The starting design is a 93-residue helical minibinder that lays its second and third helices across a largely loop-built surface of a Rad60/SUMO-like domain-containing protein from Citrus.

Target sequence: MEKSPDNIPDQHFINLVVKGQDNDPLYFEFRRDWEIKKLLITYCEKKDAQYGTFPFLINGNRFPHIRTPDQLGLKDGDEIVATFYAGGA

Starting binder sequence: SLRAKIAEMFALLKEILGEVAGRTDSEDVRQMQQLLSNLEQLAARNPRNRAVMQHAKDELPDLFEDIEHFLKKNPELGPELVAFHQARRAKVQ

This is the structural model for those sequences.
Amino acid sequence: MEKSPDNIPDQHFINLVVKGQDNDPLYFEFRRDWEIKKLLITYCEKKDAQYGTFPFLINGNRFPHIRTPDQLGLKDGDEIVATFYAGGA
Amino acid sequence: SLRAKIAEMFALLKEILGEVAGRTDSEDVRQMQQLLSNLEQLAARNPRNRAVMQHAKDELPDLFEDIEHFLKKNPELGPELVAFHQARRAKVQ
């Protein structure tokens, strides 16, 4: 992997933030060409939670976890929301 | 009913992933099996929670797609496994 000589974010990487219910966002520098699933699994691990117990949304919409940031059209600094399955009645 | 549909998807996905896991040793397959188990445990602990049931209903179809994606990336597993998967996926569409 080649590092940028001037520390400008590498064009192969994108900065993403995941905000959850605990008001403790996590920030990721992630590969544009990796399946977003890897980021989401890492988020769950850092929260001591099981992958699959957080619905994840981009702009209020669910998305396939096998897509890459590029395939999802994500921009640098974009936000993923981890919601909880809040009780109904 | 929502519960019946979810139960059917769990059963079919367990059959598919069991067959796939029997034919390959892959971290991707283990992660899919773990996801299925996590969702099943979540649903079992929260049987009357509509948000949890809706979450499961939304995630389980995505797992059918994830398996299809995996099989496309691993064509050496053969067309019989693809057909096995597609037959089960069709039951819930």

On binder helix 2, Gln31, Leu35 and Asn38 meet the target's Ile41, Tyr51 and Gln50, respectively. Helix 3 runs from the target's Tyr85 past Pro55 and Ile66, forming salt bridges with its Arg62, Lys37 and Glu35. All structures and binding effects described here are computed rather than measured.

The prediction for A56V is that binding rises sharply. Neither alanine nor valine at this helix 3 position makes a steady target contact, so the contacts do not explain the gain. The larger side chain may improve packing within the binder. A56V is carried into the parent sequence, the best design so far, on which each new variant is built.

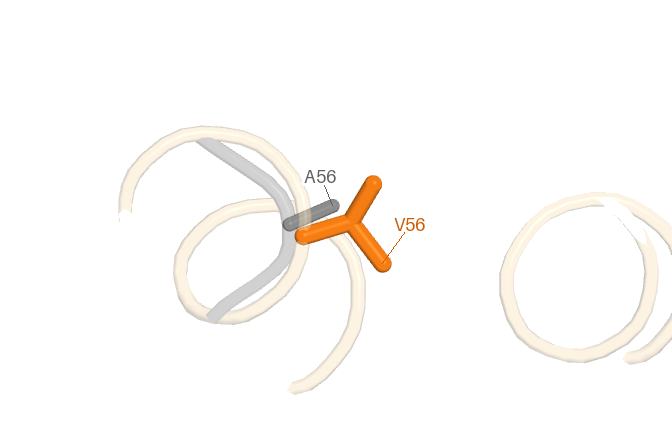
A56V, with no target residue near enough to draw; close-ups show the old side chain in gray, the new in orange and target residues in blue. Throughout, dashed lines are the polar contacts of just the one model drawn; some don't hold up in repeat predictions, and the text doesn't count them.

With N38K, the modelled interface is far worse than that of the parent sequence. Binder Asn38 hydrogen-bonds to the target's Gln50 and the backbone of Tyr51, whereas the lysine variant cannot be placed reliably. A long, charged side chain probably cannot reproduce the bonds of a short amide that both donates and accepts.

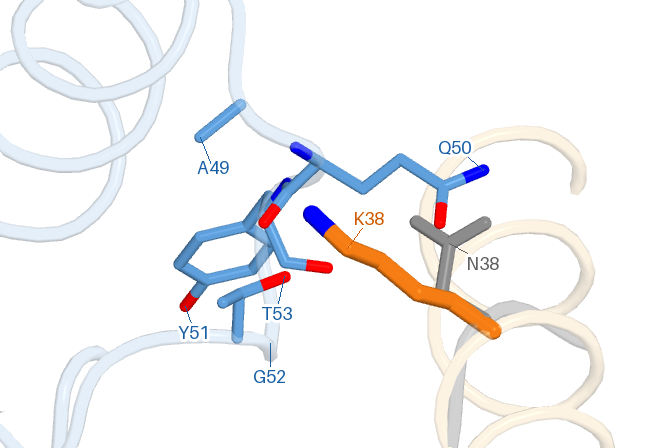
N38K, overlaid on the parent's pose beside target Gln50, Tyr51 and Gly52.

H69G, in helix 3, is predicted to strongly disfavor binding. The histidine hydrogen-bonds to target Glu35 and rests against Ile66. Glycine keeps neither contact and may also loosen the helix.

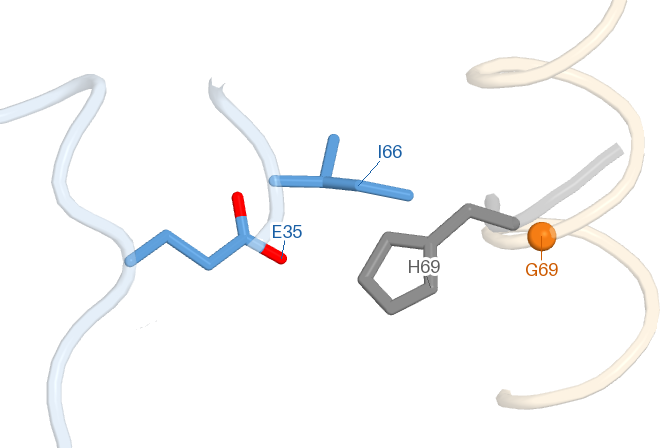
H69G beside target Glu35 and Ile66.

The variant L42V+H55A is expected to bind far more loosely than the parent sequence. Binder Leu42 only grazes target Gly52 and Thr53, but binder His55 bonds to the Gly52 backbone and lies against target Pro55 and Tyr85. With both shortened, no dependable pose emerges. The richer contacts of histidine make its loss the likelier cause, although the effects are not separated.

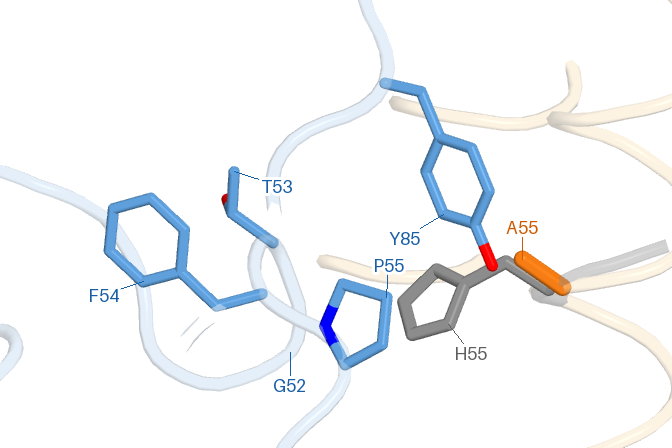
H55A, overlaid on the parent's pose near target Gly52, Pro55 and Tyr85.

For L35A, the predicted outcome is a large loss of affinity. The leucine presses against target Tyr51, and with alanine the binder's placement becomes uncertain. A methyl group is probably too small to cover the aromatic ring.

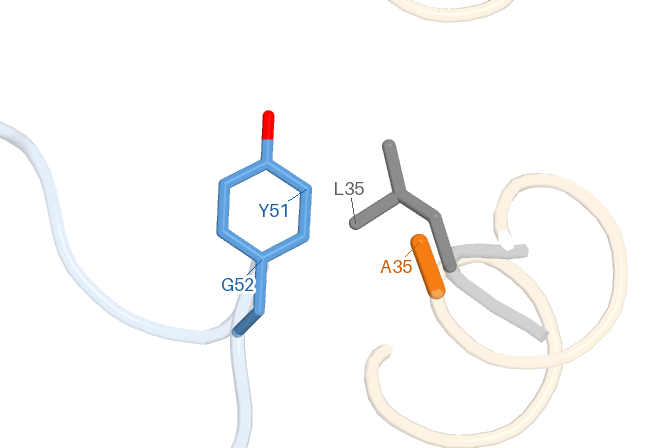
L35A beside target Tyr51 and Gly52.

With A51E+D66Q, computed binding goes up. Binder position 51 gives up its contact with target Tyr85. At position 66, a salt bridge to target Lys37 gives way to hydrogen bonds with both Lys37 and Tyr51, and the glutamine packs against Lys37 as well as Ile66. Nearby, binder Asp62 turns from target Arg62 to His65, while binder His55 gains a hydrogen bond to Arg62 and Asp58 loses one. The longer, neutral amide may fit this site better, but neither substitution can be credited alone. Both join A56V in the parent sequence.

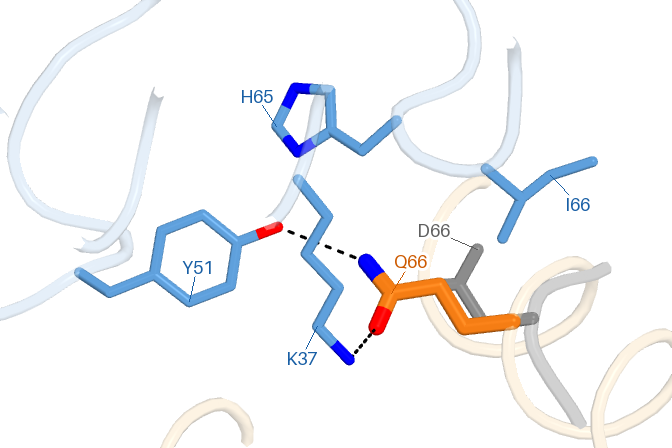
D66Q among target Lys37, Tyr51, His65 and Ile66.

The interface predicted for L35W is far poorer than the parent's. Leucine's contact with target Tyr51 is replaced by no well-defined binding mode. Taken with the alanine result, this suggests that the site needs a particular size and shape as well as a hydrophobic surface.

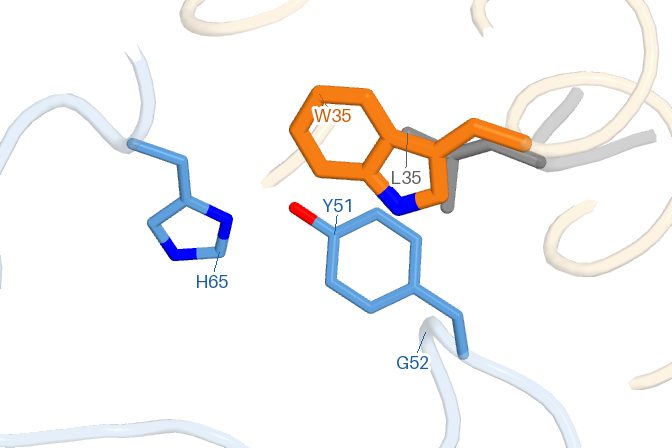
L35W near target Tyr51, Gly52 and His65.

H55I+E59S, both in helix 3, strongly disfavors binding in the model. In the parent, both residues hold target Arg62, His55 by a hydrogen bond and Glu59 by a salt bridge, and the histidine also engages target Gly52 and Pro55. The variant has no trustworthy pose, plausibly because isoleucine's side chain cannot hydrogen-bond and serine lacks glutamate's reach and charge.

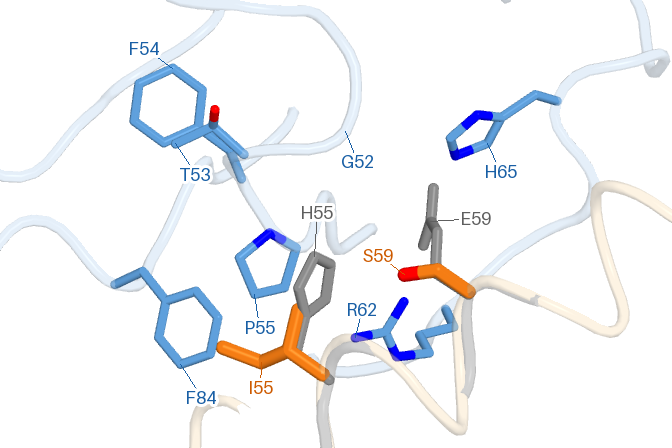
H55I+E59S, overlaid on the parent's pose near target Gly52, Pro55 and Arg62.

E19R+E51A yields a binder predicted to be looser than the parent sequence. Position 19, on helix 1, has no steady target contact either way, and the restored Ala51 merely brushes target Phe84. These contacts do not explain the loss. Both substitutions make the binder more positive, which may be unfavorable opposite a site bearing lysine and arginines.

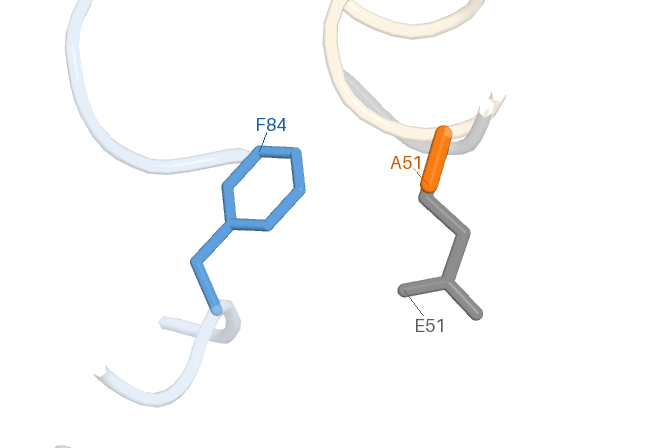
E51A beside target Phe84.

For Q86D, the prediction is essentially no change in affinity. Neither residue at this helix 4 position engages the target, and the substitution is not kept.

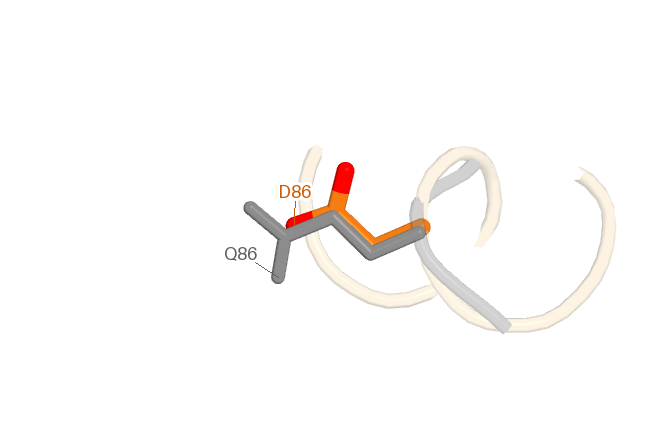
Q86D, with no target residue near enough to draw.

Predicted binding goes down with Q66H. Histidine still lies against target Ile66 but loses glutamine's hydrogen bonds to Lys37 and Tyr51. Binder Asp62 also returns from target His65 to Arg62, and binder His55 loses its bond to that arginine. Since binder Glu51 is still present, this reversal suggests that position 66 shapes the surrounding network.

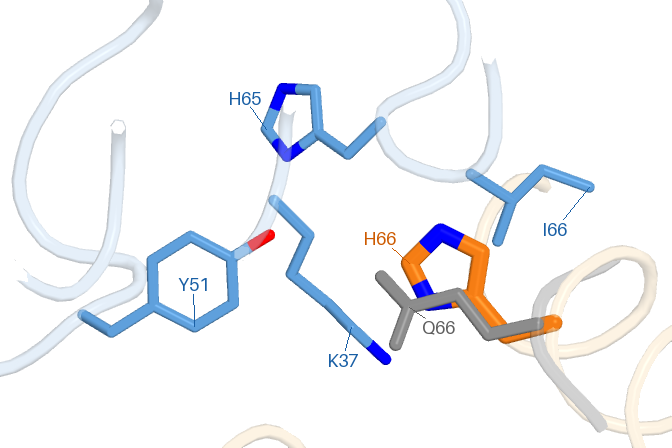
Q66H among target Lys37, Tyr51, His65 and Ile66.

For H69Q, the computed interface is far worse than that of the parent sequence. Glutamine preserves the contact with target Ile66 but not the hydrogen bond to Glu35. The bond from binder His55 to target Arg62 also disappears, as does the packing of binder Glu65 against target Pro64. With glycine also unfavorable, the imidazole's combination of shape and hydrogen bonding appears to matter.

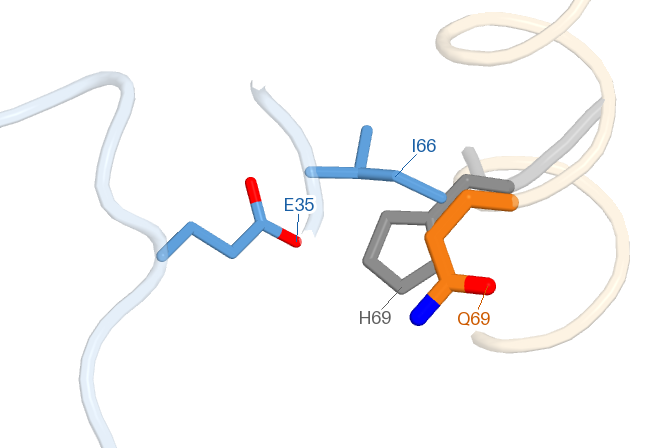
H69Q beside target Glu35 and Ile66.

N38K+L42A, in helix 2, is predicted to weigh heavily against binding. It removes the amide that bonds to target Gln50 and Tyr51 and trims the leucine beside Gly52 and Thr53, leaving the pose unresolved. N38K alone is already damaging in an earlier parent, and a smaller neighbor brings no rescue.

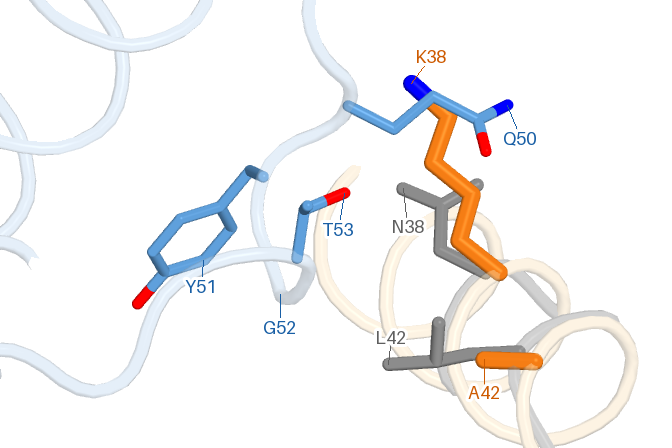
N38K+L42A, overlaid on the parent's pose along target Gln50 to Thr53.

The variant E51F+E59G is modelled as a much looser binder than the parent. Phe51 gains packing against target Tyr85, but Gly59 retains only a glancing contact with target Arg62 in place of a salt bridge. Binder Asn38, Leu39 and His55 also lose interactions with target Gln50, Gly52 and Arg62, respectively. The aromatic contact apparently cannot offset these wider losses.

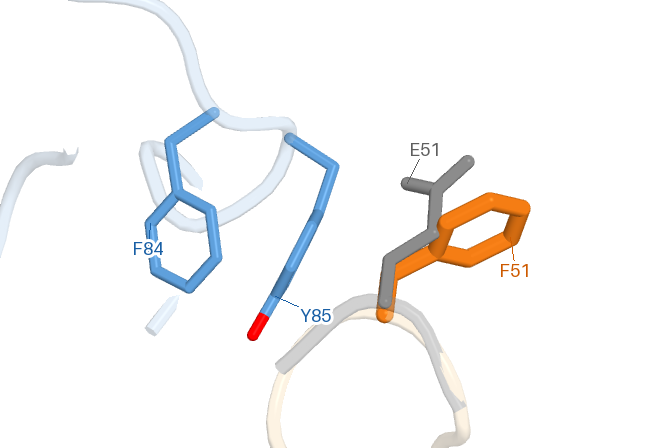
E51F beside target Phe84 and Tyr85.

For L35I+H55V, a large loss of affinity is predicted. Isoleucine still meets target Tyr51, but valine only skims target Thr53 and Pro55 and lacks histidine's hydrogen bonds. Binder Asn38 loses its hydrogen bonds too, although binder Leu39 gains a contact with Thr53. The contacts point toward position 55, without excluding a cost from isoleucine.

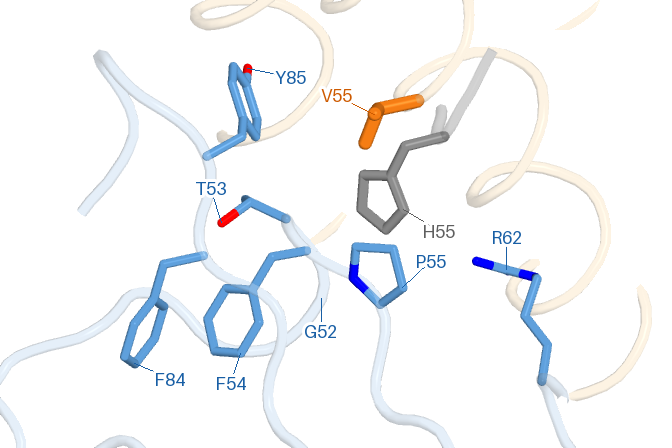
H55V near target Gly52, Thr53, Pro55 and Arg62.

With L42N+E65D, computed binding drops steeply. Asn42 gains a hydrogen bond to target Tyr85. However, binder Glu65 lies across target Pro64 and Ile66 and pairs with Arg67, whereas aspartate hardly reaches Ile66. The bond from binder His55 to target Arg62 is also lost. Charge without sufficient length seems inadequate at position 65, though removing the leucine may contribute.

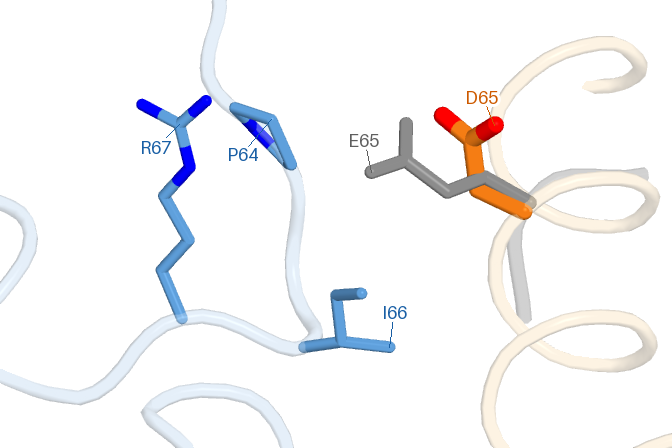
E65D beside target Pro64, Ile66 and Arg67.

The predicted interface for L81A+H85F is about equal to the parent's. Both positions lie on helix 4 and make no lasting target contact before or after, and the parent sequence stays as it is.

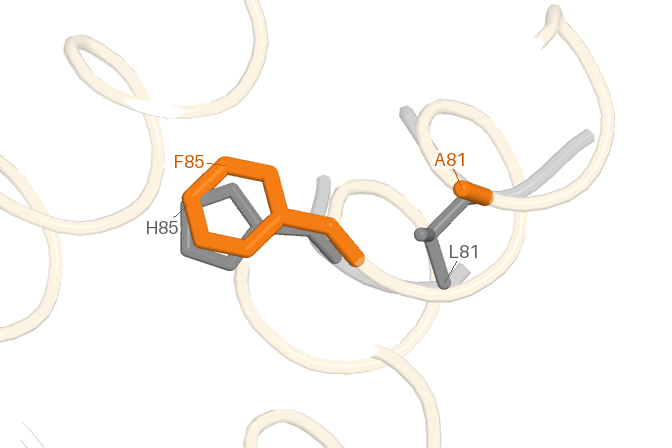
L81A+H85F, with no target residue near enough to draw.

L35I+E65I is predicted to disfavor binding. Ile35 keeps the contact with target Tyr51, but Ile65 cannot form the salt bridge to target Arg67 and only brushes Pro64 and Ile66. Binder Gln66 also loses its bond to Tyr51. A branched hydrophobe seems a poor replacement for glutamate, although either substitution could be responsible.

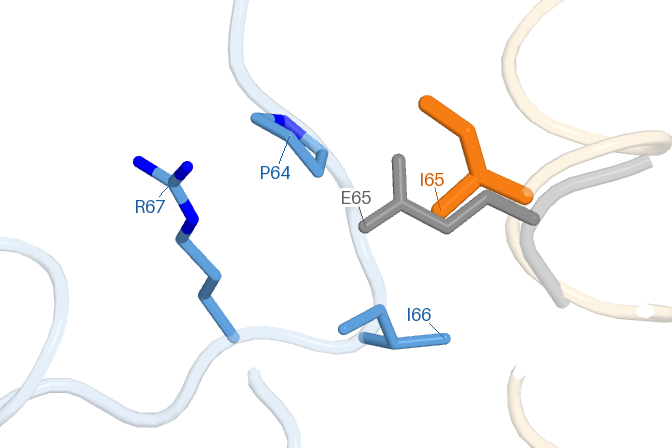
E65I beside target Pro64, Ile66 and Arg67.

The best design overall is A56V+A51E+D66Q, which has a confidently modelled interface and is predicted to bind far better than the starting design.

Final binder sequence: SLRAKIAEMFALLKEILGEVAGRTDSEDVRQMQQLLSNLEQLAARNPRNREVMQHVKDELPDLFEQIEHFLKKNPELGPELVAFHQARRAKVQ

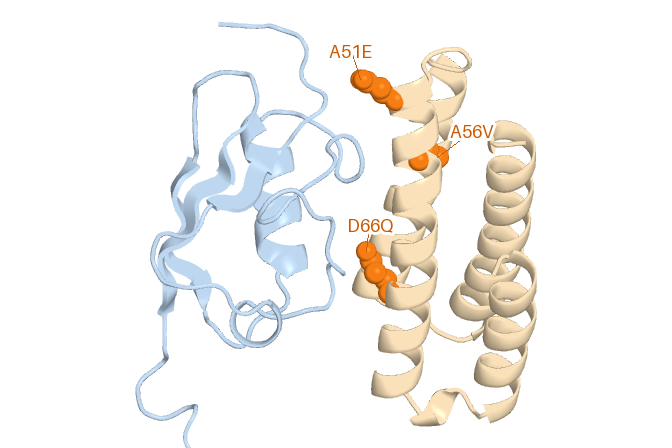
The final complex, with the target in pale blue, the binder in pale orange and the side chains of A51E, A56V and D66Q as orange spheres.

Against this target, the predictions favor closely fitted polar side chains supported by modest hydrophobic packing. On binder helix 2, they favor a medium-sized leucine at 35 against target Tyr51 and a short amide at 38 for Gln50 and the adjoining backbone. On helix 3, they favor histidine at 55 for target Gly52, Pro55 and Arg62, and at 69 for Glu35 and Ile66. Glutamine at 66 links target Lys37 and Tyr51, while glutamates at 59 and 65 reach target Arg62 and Arg67. Binder Val56 is strongly favored despite making no steady contact. The evidence for positions 55, 59 and 65, and for keeping binder Leu42 and Glu51, comes only from paired substitutions.

The predictions argue against much smaller or larger residues at 35, lysine at 38, histidine at 66, replacing either interface histidine, and shortening or neutralizing the glutamates that face arginines. New contacts with target Tyr85 do not appear to repay such losses, and the substitutions tried on helix 4 make little predicted difference.